The target was DNA damage-inducible protein I: MRIELVISRTKQLPEGAVPALEKELITRLQNQYENCNLTIRRGSQDDLSIVGAADGDKKRIQSILQETWESADDWFYAY

The starting antibody Fv, with VH and VL each numbered sequentially: VH: QVQLVQSGAEVKKPGASVKVSCKAFGYGARVAVIHWVRQAPGQGLEWVGWIALIFGVTNYAQKFQGRVTMTRDTSISTAYMELSRLRSDDTAVYYCARFRYKKLALDIWGQGTMVTVSS VL: DIQMTQSPSSVSASVGDRVTIACRASESVSNLLNWYQQRPGKAPQLLIYAASSLQSGVPSRFSGSGSGTDFTLTINSLQPEDFATYYCQQKDDYPLTFGGGTKLEIK

The predicted pose of the binder on its target:
């Protein structure tokens, strides 16, 4: 299973934001999926690509992303 | 510890847009997840959506999809909610509130911004 | 959407009384149920989260109970400052939804 998250280059992000997000997301994904690879990159527009997942798993992965965003006050401030 | 201060009251005509600001102060303000909730006069509370200040990620109630835009300026820990194509039934107090993940609740609220839409 | 129904819509009570407010969800929200207090002309304030956990600074005369679909807010020994409207709110599924409110009036 491979997941690619693209964050638009036009979004201003604090220093260290992408590495922190990558670490947090891969931890959450690997708690539920043993063989999961995550790539986060900057690109022309926001995008999410999920390859090698069933439809039920795609919905669960989207829920994990949403929970990660909602919980930023719990995990991000460490930077 | 966190405090939310909102912009002042607005009076708009139907068809216009309004942009309300919500500045977060105090420890943890920079990483806040801000929800917007509105209350029409004499009515209950209605959820509009949220924005995570760090990443600018948003989630809007379906009812407002296409008319609401939430943005932020991370340098001043400020969230914005813009509502376009205003109608008279958009008249309400618009609150911003900090979402606390450990509680799954809105534990700090701004003072509210009255938006009046009338011809 | 998960509909939240509060009852009663209003209640009159005297200082010192015990007041109970009910909230019912149209489908299970487990314990993901919050209570807010809104005094006249003021913003809502968090009172109870996770069905029964008191927010910091909330007096112990407030308590919450329930899970699944049926929830209760109880105020023991009502005080003058408890004159307000009370809202339940679920955080189980989007959109977040609130109950219609219960207005508590003091006789």
């Amino acid at each position: 299973m491979r997941i690619e998250l693209v964050i638009s280059r036009t979004k201003q992000l604090p220093e260290g934001a992408v590495p922190a997000l990558e670490k947090e997301l891969i931890t959450r994904l690997q708690n539920q999926y043993e063989n999961c690879n995550l790539t986060i990159r900057r690109g022309s527009q926001d995008d999410l690509s999920i390859v090698g997942a069933a439809d039920g798993d795609k919905k669960r992965i989207q829920s994990i992303l949403q929970e990660t965003w909602e919980s930023a006050d719990d995990w991000f401030y460490a930077y | 510890q966190v405090q939310l201060v909102q912009s002042g009251a607005e009076v708009k005509k139907p068809g216009a847009s309004v942009k309300v600001s919500c500045k977060a102060f105090g420890y943890g303000a920079r990483v806040a997840v801000i929800h917007w909730v509105r209350q029409a006069p004499g009515q209950g509370l209605e959820w509009v959506g949220w924005i995570a200040l760090i990443f600018g990620v948003t989630n809007y109630a379906q009812k407002f999809q296409g008319r609401v835009t939430m943005t932020r300026d991370t340098s001043i820990s400020t969230a914005y909610m813009e509502l376009s194509r205003l109608r008279s039934d958009d008249t309400a107090v618009y609150y911003c509130a900090r979402f606390r993940y450990k509680k799954l609740a809105l534990d700090i609220w701004g003072q509210g911004t009255m938006v009046t839409v009338s011809s | 959407d998960i509909q939240m129904t509060q009852s009663p819509s209003s209640v009159s009570a005297s200082v010192g009384d015990r007041v109970t407010i009910a909230c019912r969800a149209s489908e299970s929200v487990s314990n993901l149920l919050n209570w807010y207090q809104q005094r006249p002309g003021k913003a809502p304030q968090l009172l109870i989260y996770a069905a029964s956990s008191l927010q910091s600074g909330v007096p112990s005369r407030f308590s919450g109970s329930g899970s699944g679909t049926d929830f209760t807010l109880t105020i023991n020994s009502l005080q003058p400052e408890d004159f307000a409207t009370y809202y339940c709110q679920q955080k189980d599924d989007y959109p977040l939804t609130f109950g219609g409110g219960t207005k508590l009036e003091i006789k």

All structures and binding changes described here came from computational prediction, not measurement.

The first variant carried VL S53N, at a CDR-L2 serine with no stable target contact. The predicted result: binding held steady versus the starting design, which remained the reference. The asparagine found no partner either, which probably explains the indifference.

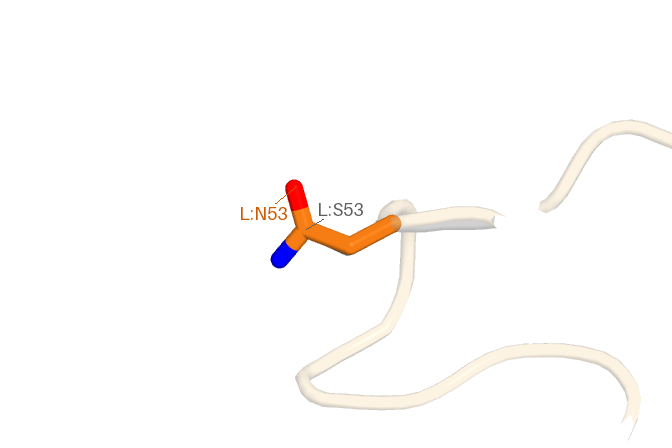
VL S53N, with no target residue near enough to draw; close-ups show old side chains in gray, new ones in orange and target residues in blue. Only one of the repeated predictions is pictured each time, with dashes for its possible hydrogen bonds; the text goes by what most predictions agree on, which may be fewer bonds.

Next came VH F55L with Y101L. In CDR-H2, F55 lay against the target's hydrophobic A17, L21, W69, W75 and F76. In CDR-H3, Y101 touched target S71 and D74 and made a backbone hydrogen bond to D73. According to the prediction, this variant bound far worse than the reference. No reliable pose emerged. Leucine may have been too small to replace either ring, but the two effects could not be separated.

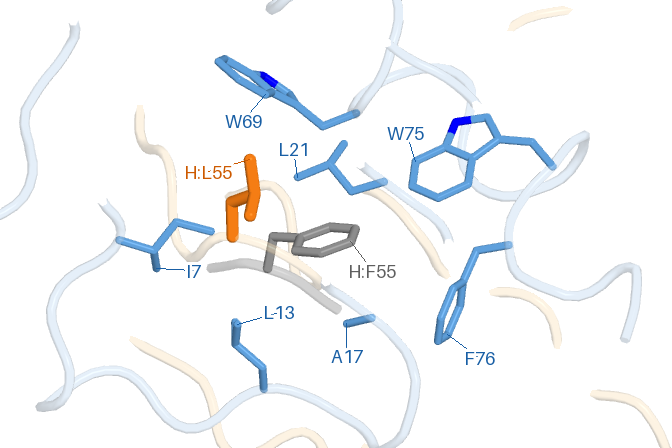
VH F55L among target I7, L13, A17, L21, W69, W75 and F76.

The third variant combined VH I54V and V57G with VL Y94R. In CDR-H2, I54 touched target P14 and F76, and V57 touched W69; in CDR-L3, Y94 hydrogen-bonded to target E70. Applied to the reference, the set was predicted to disfavor binding strongly. The Fv could not be placed with confidence, though trimming two neighboring hydrophobic side chains plausibly cost packing.

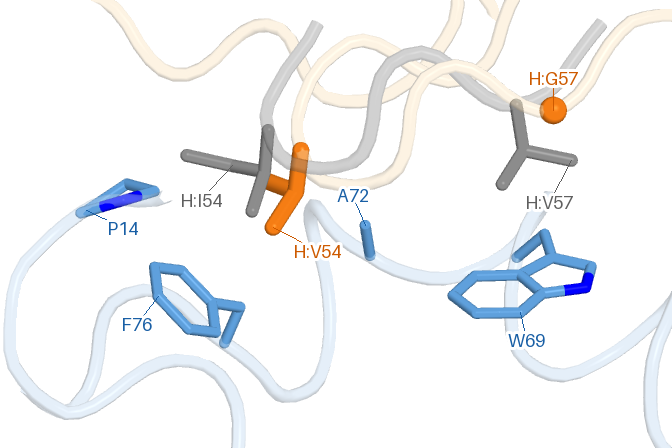
VH I54V and V57G, overlaid on the reference pose, with target P14, W69, A72 and F76.

VH Y27A, F55S and R100S spanned all three VH loops. Y27 grazed target Y77, F55 occupied the hydrophobic patch, and R100 formed a salt bridge with target D73. The computed outcome: binding deteriorated sharply versus the reference. The new contacts were uncertain. Serine offers neither a broad nonpolar surface nor a positive charge, so either serine could have contributed.

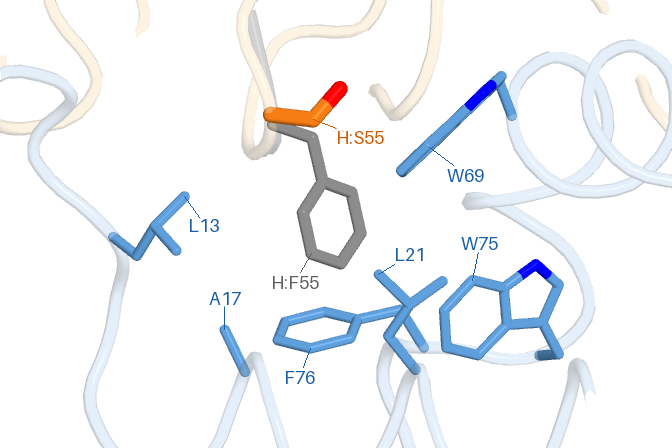
VH F55S, overlaid on the reference pose, with target L13, A17, L21, W69, W75 and F76.

VH K103L replaced a CDR-H3 lysine that had no lasting target contact. In the prediction, this variant bound about as well as the reference. The leucine made no contact, and the salt bridge from VH R100 to target D73 disappeared, suggesting that this bridge was dispensable.

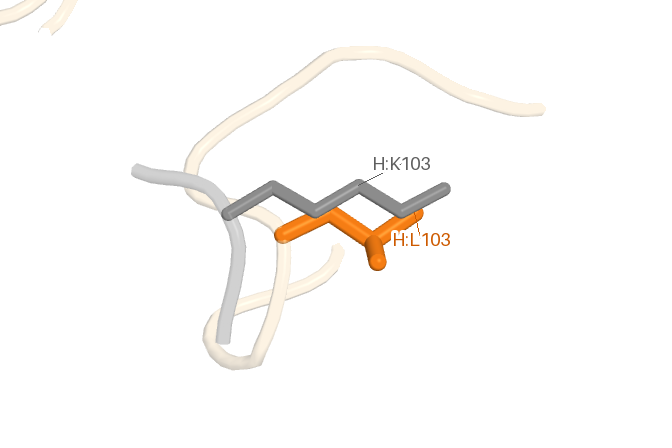
VH K103L, with no target residue close enough to show.

VH L53I and T58A altered two CDR-H2 residues, neither in steady contact with the target. Together they favored predicted binding, and the variant became the reference. The new side chains also stayed off the target. However, VH R30 gained packing on target Y77 and hydrogen bonds to the backbones of D73 and Y77, while VH V31 and Y101 lost some packing. The benefit may therefore have come from repositioned loops.

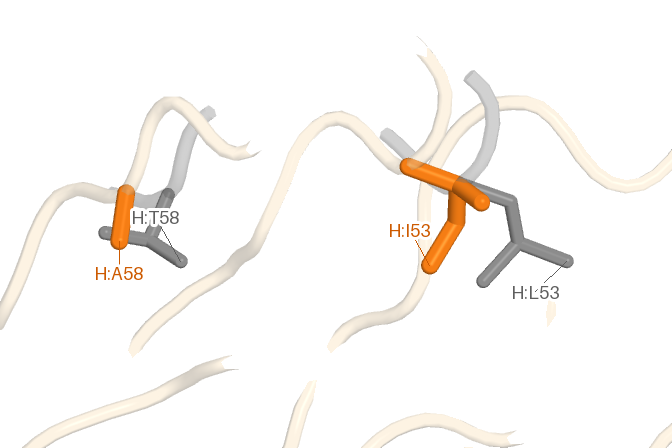
VH L53I and T58A, with no target residue within drawing range.

VH I54W enlarged a side chain that now rested on target P14, F76 and Y77. The modelled effect: binding held steady, and the reference stood. Tryptophan reached target P14, F76 and A78, while VH R30 lost its hydrogen bond to target Y77 and VH F55 lost contact with target I7. The site apparently accommodated extra bulk without rewarding it.

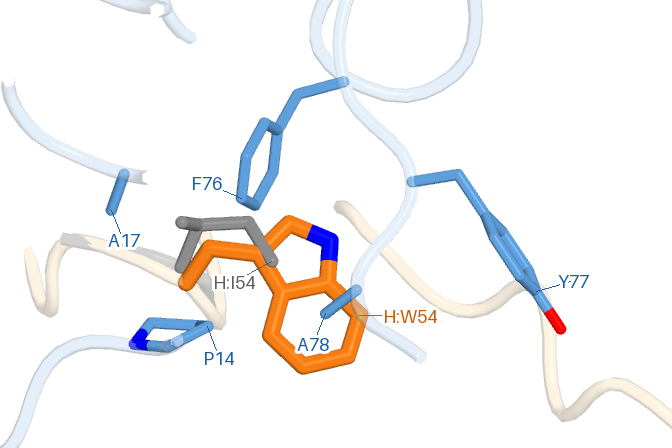
VH I54W beside target P14, A17, F76, Y77 and A78.

VH V57M and K102N changed residues that touched target W69 and, from CDR-H3, target D74, respectively. The variant was predicted to bind much like the reference and was not kept. Methionine retained target W69 and added I7 and D46, but asparagine let go of D74, and two hydrogen bonds vanished elsewhere. Gains and losses may have cancelled.

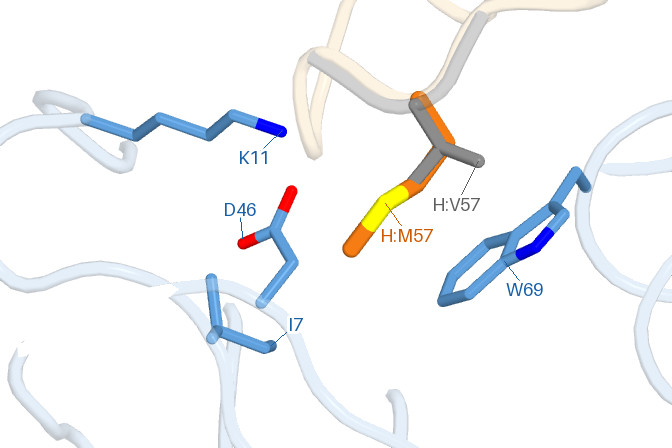
VH V57M with target I7, K11, D46 and W69.

VH F55A was paired with F99R. In this reference, F55 contacted target I7, L13, A17, L21, W69 and W75 and made a backbone hydrogen bond to K11; F99, in CDR-H3, only brushed target E70 and D73. Applied to the reference, the pair heavily disfavored computed binding. No dependable complex resulted. Alanine probably left the hydrophobic patch uncovered, although the arginine may also have been disruptive.

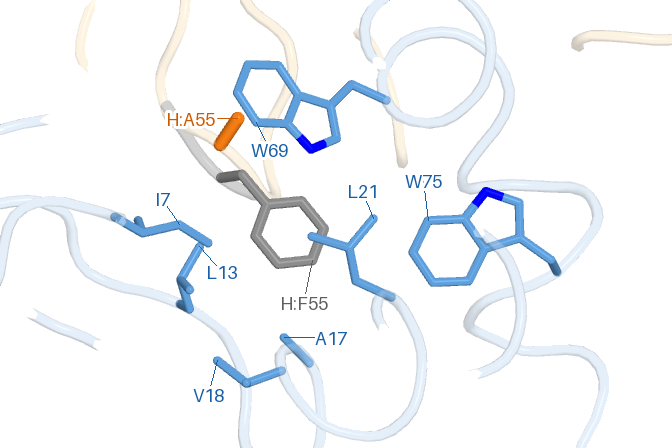
VH F55A with target I7, L13, A17, V18, L21, W69 and W75.

VH F55K, V57Y and Y101F followed. F55 sat in the same patch, V57 on target W69, and Y101 on target E70 and S71. The prediction: binding fell far below that of the reference. The pose was again unresolved. Burying lysine's charge among nonpolar residues is costly and was a likely cause, but the other substitutions could not be cleared.

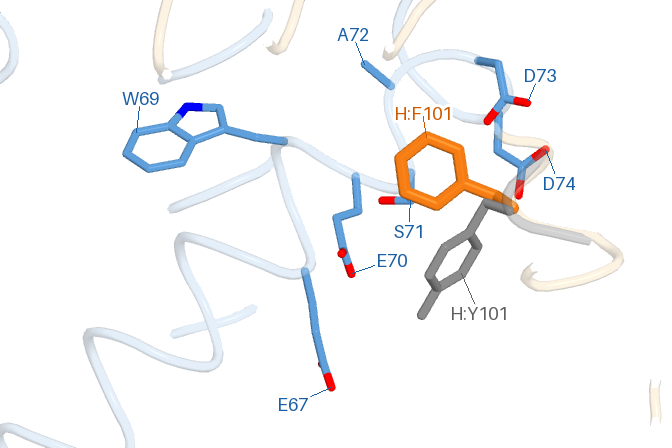
VH Y101F, overlaid on the reference pose, with target E67 and W69 through D74.

VH V31W was combined with VL Y94R. V31, in CDR-H1, skimmed target Y77, while Y94 lay against target Q66 and E70 and hydrogen-bonded to the latter. According to the prediction, the variant bound worse than the reference. Tryptophan contacted target D73 and Y77, and arginine kept Q66 and formed a salt bridge with E70. Yet VH R30 lost its hold on target D73 and Y77, perhaps displaced by the tryptophan. Attractive new contacts can come at the expense of existing ones.

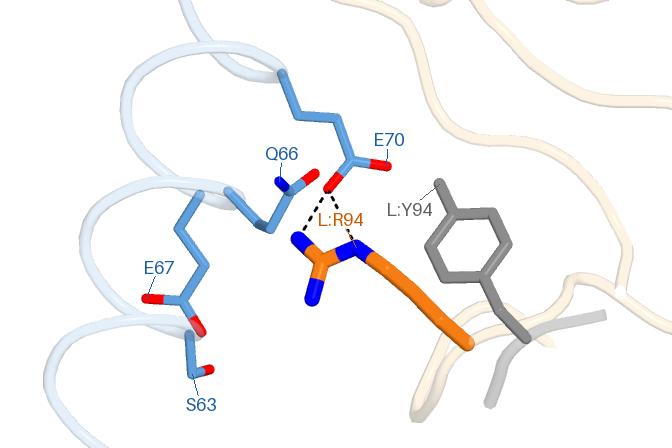
VL Y94R near target S63, Q66, E67 and E70.

VH A52N changed a CDR-H2 alanine that scarcely reached target W69. This substitution favored predicted binding and was carried into a new reference. The asparagine hydrogen-bonded to the backbone of target W69, though VH R30 lost its bond to target Y77. A short amide side chain seemingly suited an exposed backbone group that alanine's methyl could not engage.

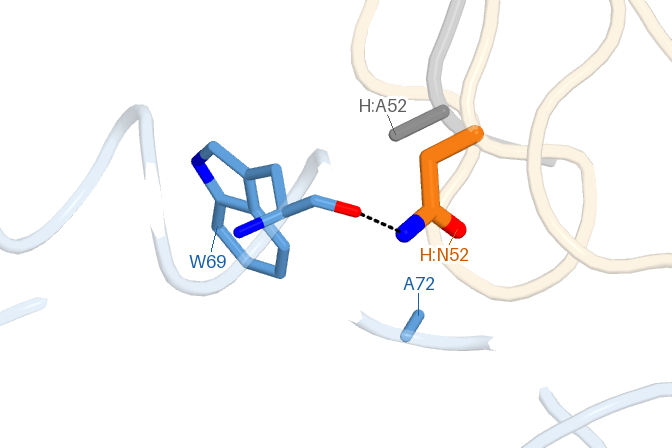
VH A52N with target W69 and A72.

VL L32N replaced a CDR-L1 leucine lacking any persistent target contact. The computed result: binding stayed about level, leaving the reference unchanged. The asparagine also remained off the interface, so polarity here presumably mattered little.

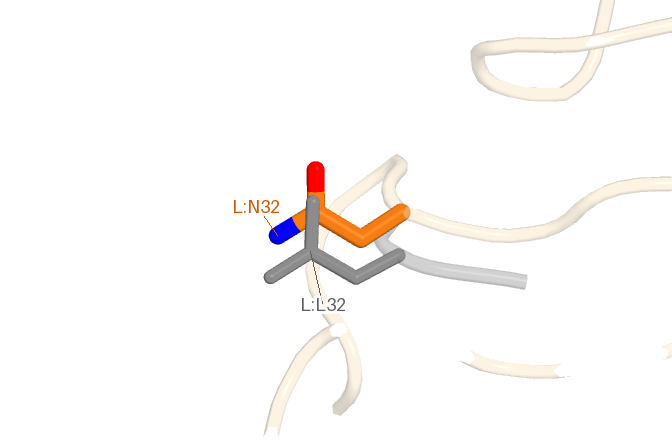
VL L32N, with no target residue near enough to appear.

VH N52A and I53L restored two starting residues, accompanied by VL S53N. VH N52 bonded to the backbone of target W69, VH I53 grazed target A78, and VL S53 had no steady partner. The variant was predicted to bind worse than the reference. The W69 hydrogen bond disappeared, and neither residue 53 held a contact. VH R30 released target D73 and Y77 as VH V31 returned to them. Because VL S53N alone had been neutral, the reversions were the likelier cause.

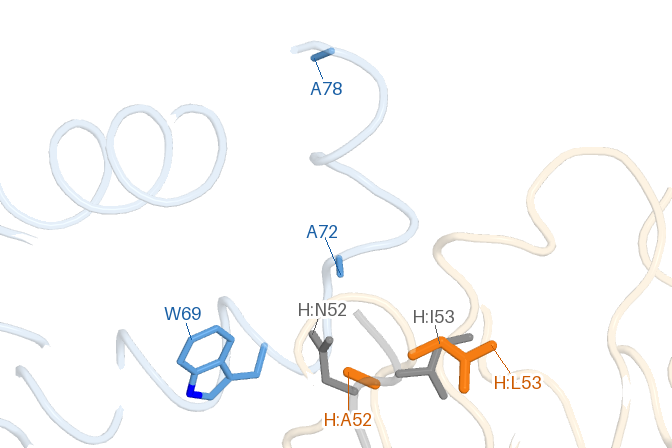
VH N52A and I53L with target W69, A72 and A78.

VH L104K, in CDR-H3, came with VL V29I and D92Y, in CDR-L1 and CDR-L3. None of the old residues consistently touched the target. Applied to the reference, the trio favored modelled binding and was retained. The new residues made no steady contacts either, so contacts did not explain the gain. A more positive Fv might have suited this acidic site, but no variant isolated that effect.

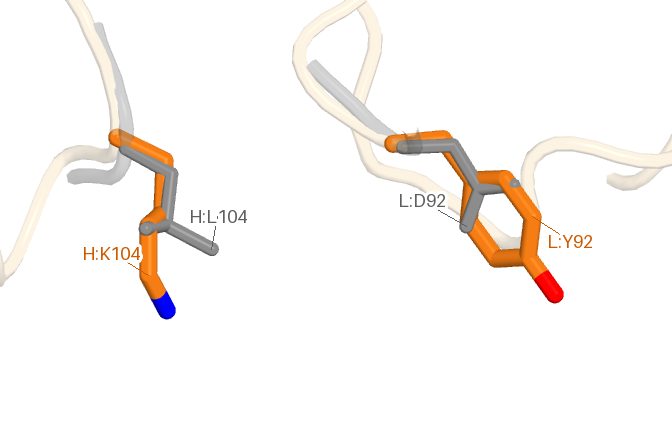
VH L104K and VL D92Y, with no target residue close enough to draw.

That variant was the best overall, with a confidently modelled interface and far better predicted binding than the start. It carried VH A52N, L53I, T58A and L104K, plus VL V29I and D92Y.

Its sequence: VH: QVQLVQSGAEVKKPGASVKVSCKAFGYGARVAVIHWVRQAPGQGLEWVGWINIIFGVANYAQKFQGRVTMTRDTSISTAYMELSRLRSDDTAVYYCARFRYKKKALDIWGQGTMVTVSS VL: DIQMTQSPSSVSASVGDRVTIACRASESISNLLNWYQQRPGKAPQLLIYAASSLQSGVPSRFSGSGSGTDFTLTINSLQPEDFATYYCQQKYDYPLTFGGGTKLEIK

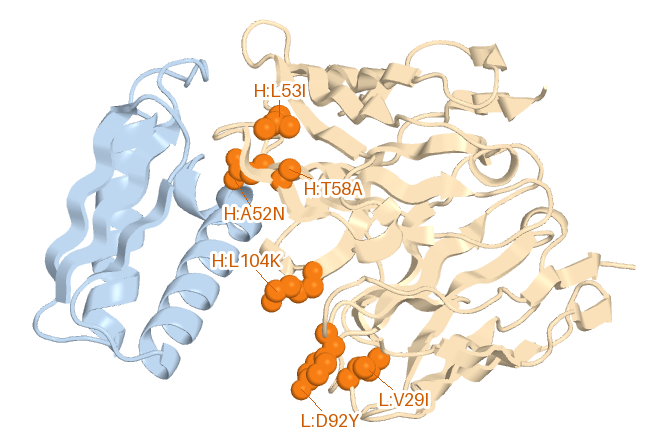
The final complex, with the target pale blue, the Fv pale orange and side chains that differ from the start as orange spheres.

Overall, the predictions favored a hydrophobic CDR-H2: aromatic VH F55 against target A17, L21, W69 and W75, VH W50 against target Q66, W69 and E70, and nonpolar side chains at VH 54 and 57. Asparagine at VH 52, bonded to the target backbone, gave the only gain traced to a single substitution.

Along the target's acidic helix, the favored design offered tyrosines and positive charges. VL K91 and Y94 met target E70, while VH R100, Y101 and K102 covered target D73 and D74, although not every charged contact appeared essential. VH R30 lay on target Y77 and Y79, and substitutions outside direct contact also helped.

The predictions argued against replacing VH F55 or Y101, shrinking VH 54 and 57 together, or introducing tryptophan at VH 31 or arginine at VL 94, with the caution that each was tested only alongside other substitutions.